# Antibody Fv variants against an Actinomadura DUF5753 domain-containing protein

Target, the DUF5753 domain-containing protein from Actinomadura: MSAATKTATAKTCPAWCAGDHADSADYRHHQGRGITPTFGLYASISWSEPLTATARAMDAGPKVFFKVGDGSLSLTAQQATDLAEVMEELERDDAAGLLRDMVARIERAS

Starting Fv, numbered sequentially along each chain: VH: QVQLQESGPGLVAPSQSLSITCTVSGFSRSYSIYNWVRQPPGKGLEWLGMISNTGKTSYNSALKSRLSISKDNSKSQVFLKMNSLHTDDTARYYCARRTHRGMTYWGQGTTVTVSS VL: DIVLTQSPASLSASVGETVTITCRASGNIEDNLAWYQQKQGKSPQLLVYYVDFLADGVPSRFSGSGSGTQYSLKINSLQPDDFGSYYCQHVGDTPTFGGGTKLEIK

Every structure and binding outcome here comes from computation, not measurement.

## 1. Heavy-chain Y31F, light-chain Y50R and F53L

This variant is predicted to be a far worse binder than the starting design, which remains the reference. In the reference, heavy-chain Tyr31 packs against target Arg92 and Asp94, light-chain Tyr50 against target Ile35, Asp101 and Met102, and light-chain Phe53 against target Asp101 and Arg105. The variant has no reliable pose, and no single edit can be blamed.

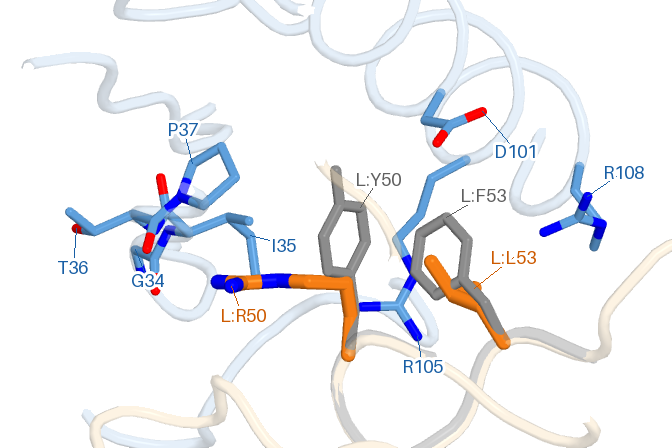
Light-chain Y50R and F53L overlaid on the reference pose, with old side chains gray, new ones orange and target residues, including Ile35, Asp101 and Arg105, blue. These views use one predicted model apiece and draw its polar contacts as dashes; the text counts only contacts that most of the models share.

## 2. Heavy-chain Y31L, light-chain D31Q and Y49D

Following these edits, the modelled complex shows impaired binding, and they are dropped. They remove the heavy-chain Tyr31 ring and the charge that pairs light-chain Asp31 with target Arg33, and put an acid at a framework position that grazes target Asp101. Any of these could matter, but the new pose is too uncertain to tell.

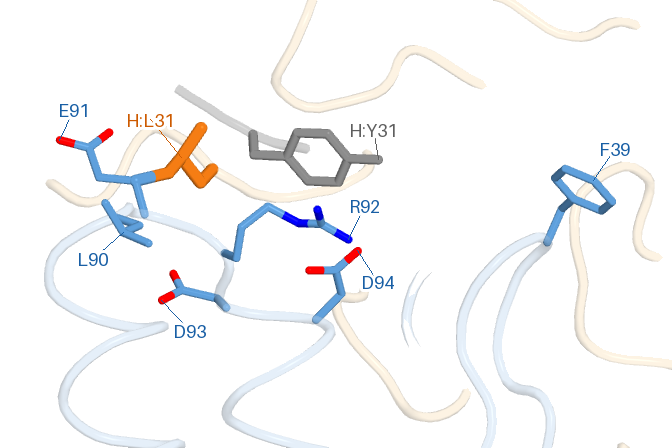
Heavy-chain Y31L near target Arg92 and Asp94.

## 3. Heavy-chain H100N

The predicted effect of H100N is favorable, and this variant becomes the reference. Like histidine, asparagine at this CDR-H3 position hydrogen-bonds to target Asp101 and the Gly97 backbone. It still packs against Gly97 but trades target Asp94 for Pro37 and Leu98. The smaller amide probably fits better between the target's loop and helix.

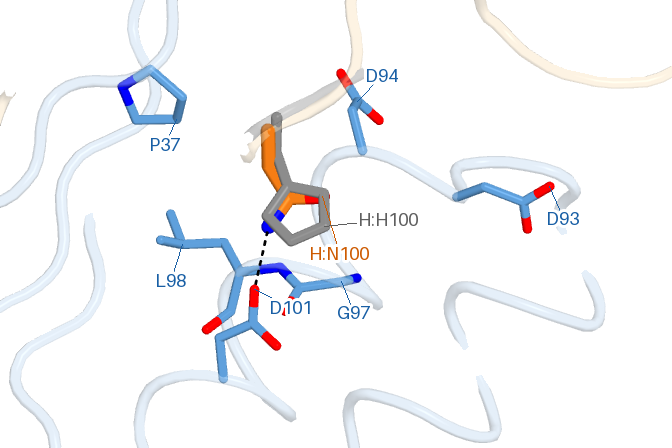
Heavy-chain H100N with target Pro37, Gly97, Leu98 and Asp101.

## 4. Heavy-chain R98Q

R98Q is predicted to make a better binder and is carried forward. Glutamine keeps arginine's hydrogen bond from CDR-H3 to the target Pro37 backbone, and light-chain Tyr50 picks up packing against target Met102. A backbone partner needs no charge, so a shorter, neutral donor may do the job at less cost.

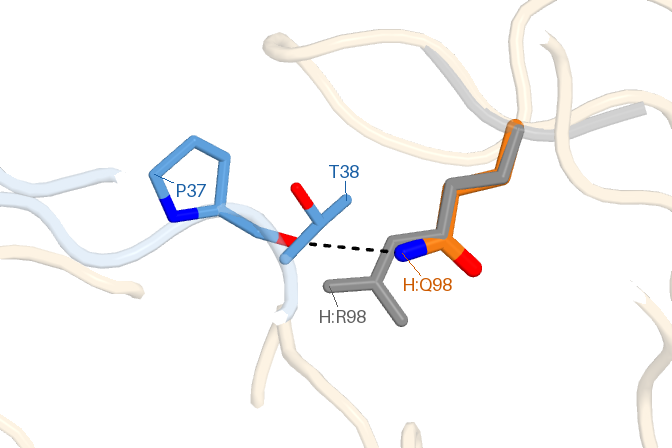
Heavy-chain R98Q beside target Pro37 and Thr38.

## 5. Heavy-chain S30T

After S30T, predicted binding is essentially unchanged, so the reference stands. Serine in CDR-H1 packs against target Glu91 and hydrogen-bonds to its backbone. Threonine also bonds to Glu91, while heavy-chain Ser52 gains contact with target Phe39. Either small hydroxyl side chain seems adequate.

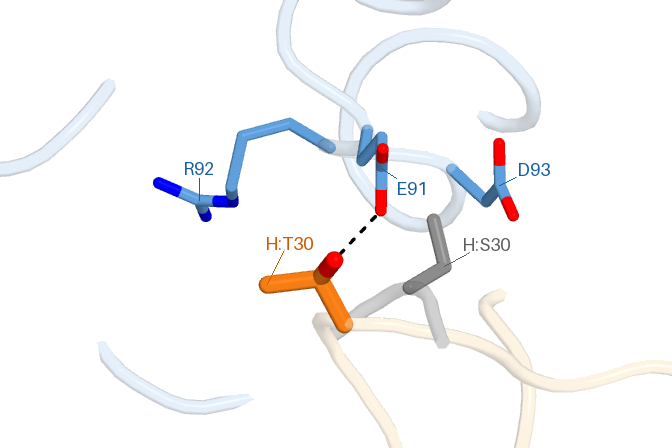
Heavy-chain S30T near target Glu91, Arg92 and Asp93.

## 6. Heavy-chain S28T

The computed effect of S28T is neutral, and it is not kept. Neither residue touches the target consistently, which probably explains the indifference. Heavy-chain Ser52 again gains contact with target Phe39, without apparent benefit.

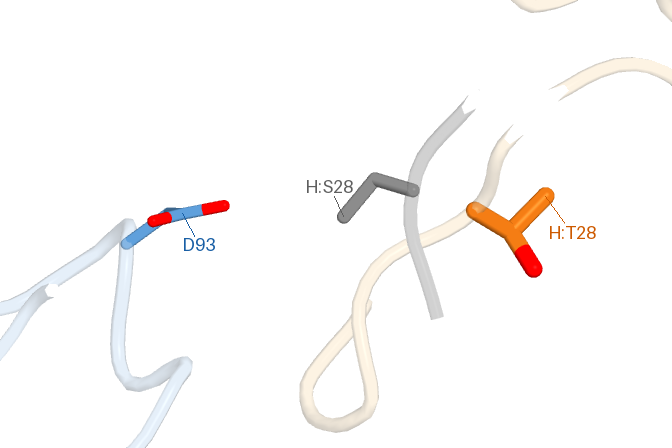
Heavy-chain S28T and target Asp93.

## 7. Heavy-chain I33V and N100Y, light-chain D93G

This combination is expected to bind far worse and is discarded. In the reference, heavy-chain Ile33 packs against target Thr38, while light-chain Asp93 in CDR-L3 contacts target Thr38 and Phe39 and bonds to the Phe39 backbone. Trimming both could loosen that grip, and tyrosine may crowd the heavy-chain Asn100 site. No dependable pose emerges to separate these possibilities.

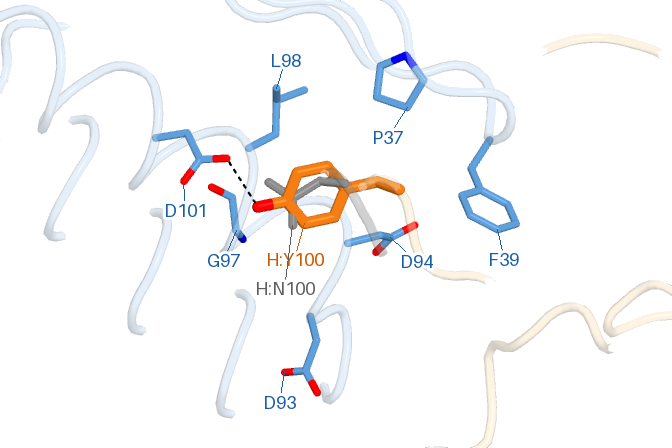
Heavy-chain N100Y among target Pro37, Gly97, Leu98 and Asp101.

## 8. Light-chain N32Q

With N32Q, the modelled complex shows severely impaired binding, and the reference is retained. Glutamine preserves this CDR-L1 residue's hydrogen bond to the target Thr36 backbone but loses its packing against Ile35 and Thr36. Light-chain Glu30 and Asp31 also lose contacts with target Gly34, as does heavy-chain Tyr31 with target Asp94. The extra methylene probably pushes CDR-L1 away from the target loop.

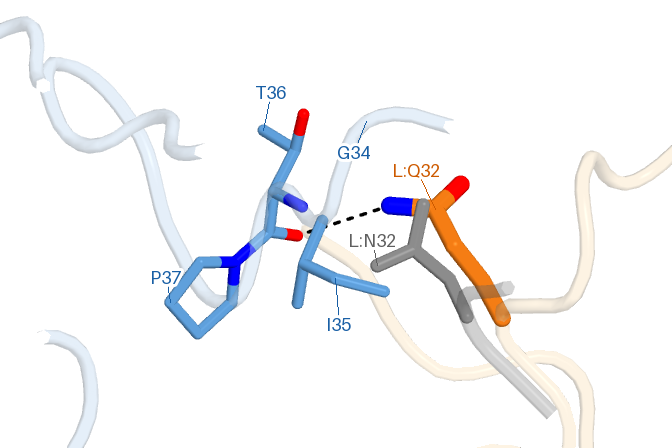
Light-chain N32Q against target Gly34 through Pro37.

## 9. Light-chain V91Q

The predicted effect of V91Q is unfavorable, so valine stays. In CDR-L3 it only brushes target Thr36 and Pro37, and glutamine brushes Thr36 alone. Among other shifts, light-chain Asn32 loses packing on target Thr36 and light-chain Tyr50 loses its bond to target Asp101, although light-chain Asp52 gains a salt bridge to target Arg105. The longer, polar side chain may disturb its neighbours.

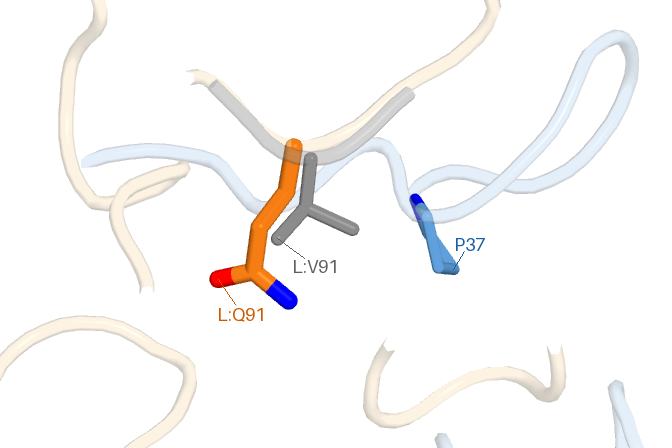
Light-chain V91Q near target Pro37.

## 10. Heavy-chain T54D and K56R, light-chain Y50M

This variant is predicted to be a better binder and becomes the reference. In CDR-H2, position 54 has no lasting target contact before or after, and Arg56 only skims target Phe39, against which lysine packed. In CDR-L2, Met50 keeps tyrosine's packing on target Ile35 and Asp101 and its main-chain bond to Arg105. It swaps Met102 for Arg105 as a packing partner and gives up the Asp101 hydrogen bond. Heavy-chain Arg29 also gains contact with target Glu91. Methionine's flexibility may help, but the three edits share the credit.

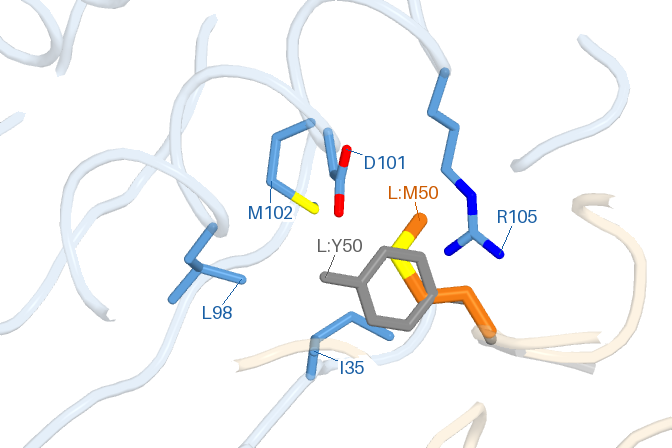
Light-chain Y50M with target Ile35, Asp101, Met102 and Arg105.

## 11. Heavy-chain R29K

Following R29K, modelled binding stays about the same, as the reference does not change either. Arginine in CDR-H1 packs against target Glu91 and Asp93 and forms a salt bridge with Asp93, whereas lysine merely grazes Glu91. Heavy-chain Ser30 shifts its hydrogen bonding from Glu91 to Asp93, and heavy-chain Tyr31 gains a backbone bond to Glu91, which may compensate.

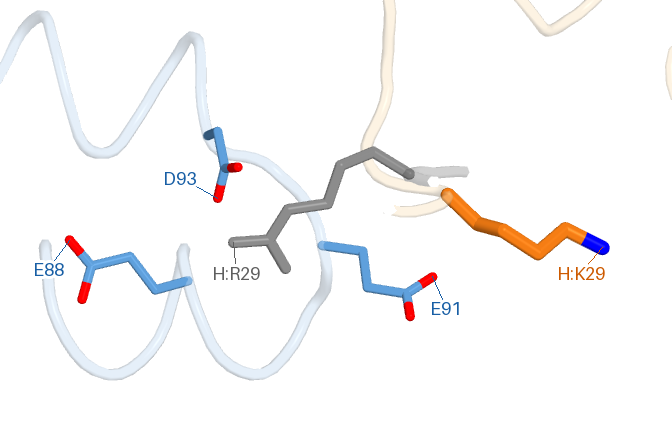
Heavy-chain R29K near target Glu88, Glu91 and Asp93.

## 12. Heavy-chain R29G

The predicted effect of R29G is neutral, and arginine is retained. Glycine loses the salt bridge to target Asp93, and heavy-chain Ser30 loses its main-chain bond to target Glu91. Together with R29K, this suggests that the charge pair contributes little.

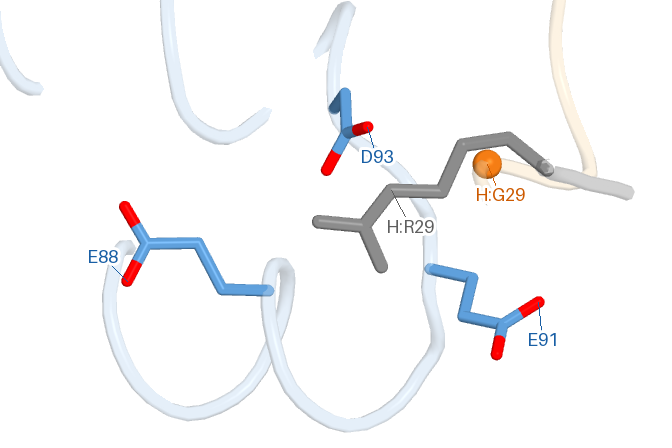
Heavy-chain R29G near target Glu88, Glu91 and Asp93.

## 13. Light-chain M50F

M50F is expected to make a far worse binder and is dropped. Phenylalanine keeps the contacts with target Ile35 and Asp101 and the main-chain bond to Arg105, but packs against Met102 instead of Arg105. That small change does not explain so large a loss. Possibly a rigid ring fits poorly without the hydroxyl that could link tyrosine to Asp101.

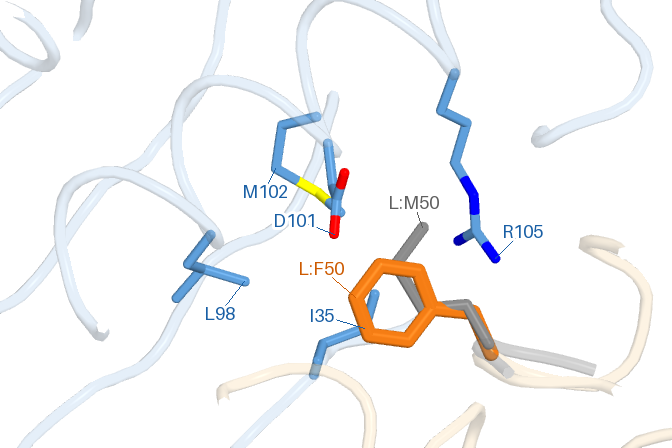
Light-chain M50F with target Ile35, Asp101, Met102 and Arg105.

## 14. Heavy-chain R29Y and N100L, light-chain F53Y

After these edits, the complex shows sharply impaired predicted binding, and the reference stands. Leucine cannot make the side-chain hydrogen bonds of heavy-chain Asn100, and light-chain Tyr53 adds a hydroxyl where phenylalanine lies against target Ala104, Arg105 and Arg108. Heavy-chain position 29 tolerates lysine and glycine, so the other edits are likelier causes, though the pose is too uncertain to confirm this.

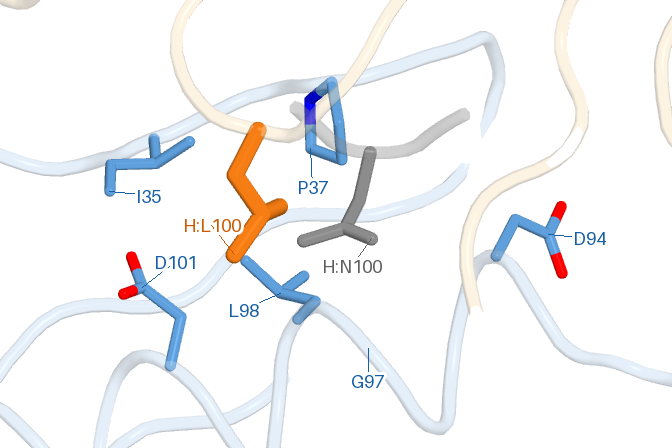
Heavy-chain N100L among target Pro37, Gly97, Leu98 and Asp101.

## 15. Heavy-chain I33V, light-chain D31N and D52Y

The computed effect of this set is strongly unfavorable, and it is not adopted. In the reference, light-chain Asp31 forms salt bridges with target Arg33 and Arg105, and light-chain Asp52 with target Arg108. Losing both charges plausibly hurts, but heavy-chain Ile33 is also shortened beside target Thr38, and no trustworthy pose results.

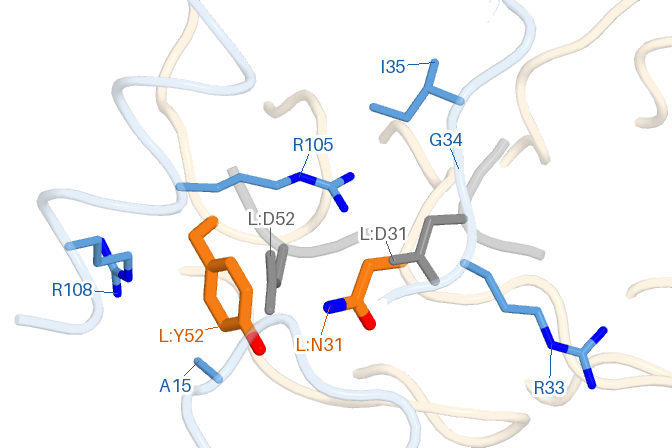
Light-chain D31N and D52Y with target Arg33, Arg105 and Arg108.

## 16. Light-chain N32D, D52Y and V91L

This variant is predicted to bind far worse, leaving the reference in place. Aspartate at light-chain 32 lacks the amide donor that probably bonds to the target Thr36 backbone. Light-chain Tyr52 cannot form the salt bridge to target Arg108, and Leu91 adds bulk near target Pro37. With the pose unresolved, their individual effects are unknown.

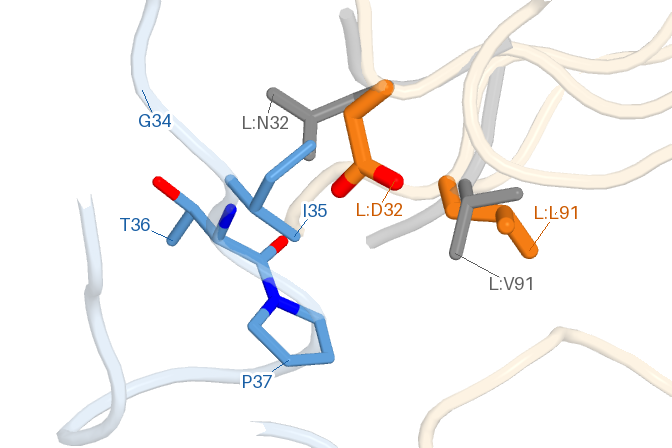
Light-chain N32D and V91L overlaid on the reference pose, beside target Gly34 through Pro37.

## 17. Light-chain E30L, N32L and F53Q

With these edits, modelled binding is greatly impaired, and none is kept. The leucines cannot reproduce the side-chain bonds from light-chain Glu30 and Asn32 to the target backbone at Gly34 and Thr36. Glutamine also removes the light-chain Phe53 ring from the target helix. The variant cannot be placed reliably, so the cause remains open.

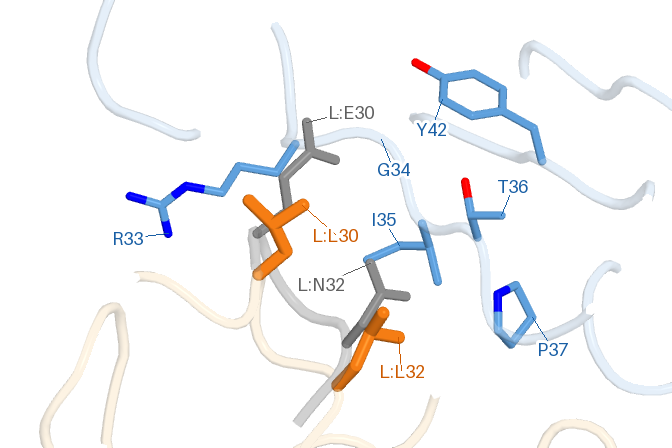
Light-chain E30L and N32L beside target Gly34, Ile35 and Thr36.

## 18. Light-chain E30Q

The predicted effect of E30Q is neutral, so glutamate stays. Glutamine keeps both the packing against target Gly34 and the bond to its backbone, suggesting that the charge is dispensable. Heavy-chain Arg29 and Ser30 lose contacts with target Asp93 and Glu91, respectively, at no evident cost.

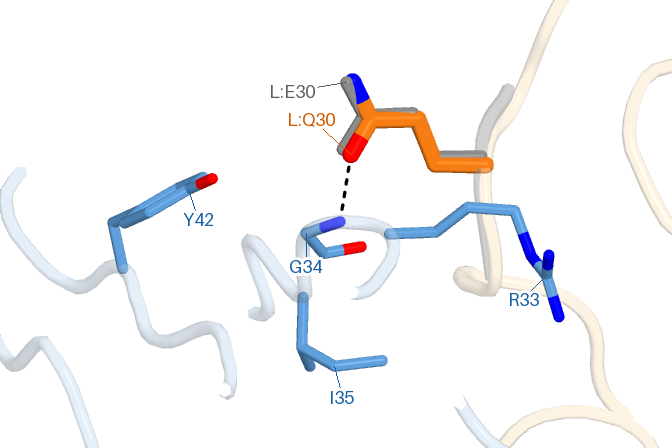
Light-chain E30Q with target Arg33, Gly34, Ile35 and Tyr42.

## The final design and what the target favors

The best design is variant 10, carrying heavy-chain T54D, K56R, R98Q and H100N and light-chain Y50M. It is predicted to bind far better than the start, with a confidently modelled interface.

Final sequence: VH: QVQLQESGPGLVAPSQSLSITCTVSGFSRSYSIYNWVRQPPGKGLEWLGMISNDGRTSYNSALKSRLSISKDNSKSQVFLKMNSLHTDDTARYYCARQTNRGMTYWGQGTTVTVSS VL: DIVLTQSPASLSASVGETVTITCRASGNIEDNLAWYQQKQGKSPQLLVYMVDFLADGVPSRFSGSGSGTQYSLKINSLQPDDFGSYYCQHVGDTPTFGGGTKLEIK

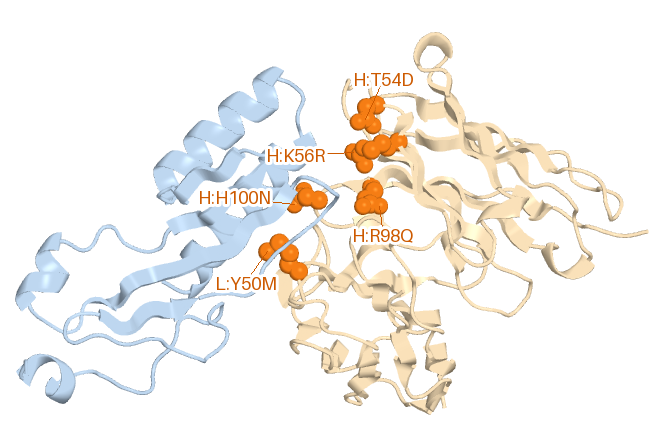
The final complex, with the target pale blue, the binder pale orange and side chains that differ from the start as orange spheres.

The predictions favor a close fit to the target's Arg33–Phe39 loop and the helix bearing Asp101. Neutral amides of suitable length serve well: heavy-chain Gln98 for the target Pro37 backbone, heavy-chain Asn100 for target Gly97 and Asp101, and light-chain Asn32 for the target Thr36 backbone. Light-chain 50 favors methionine over phenylalanine, and light-chain 91 favors valine over glutamine.

The model also pairs light-chain Asp31 and Asp52 with target Arg33, Arg105 and Arg108, and heavy-chain Arg101 with target Asp101. Heavy-chain Tyr31 and Ile33 and light-chain Phe53 and Asp93 add packing. These look worth keeping, although none is tested alone.

Heavy-chain 28 to 30 and light-chain 30 tolerate the single edits tried, without predicted gain. The clearest things to avoid are lengthening light-chain Asn32 and placing phenylalanine at light-chain 50. Combinations that replace several contacting side chains also usually fare badly in the predictions.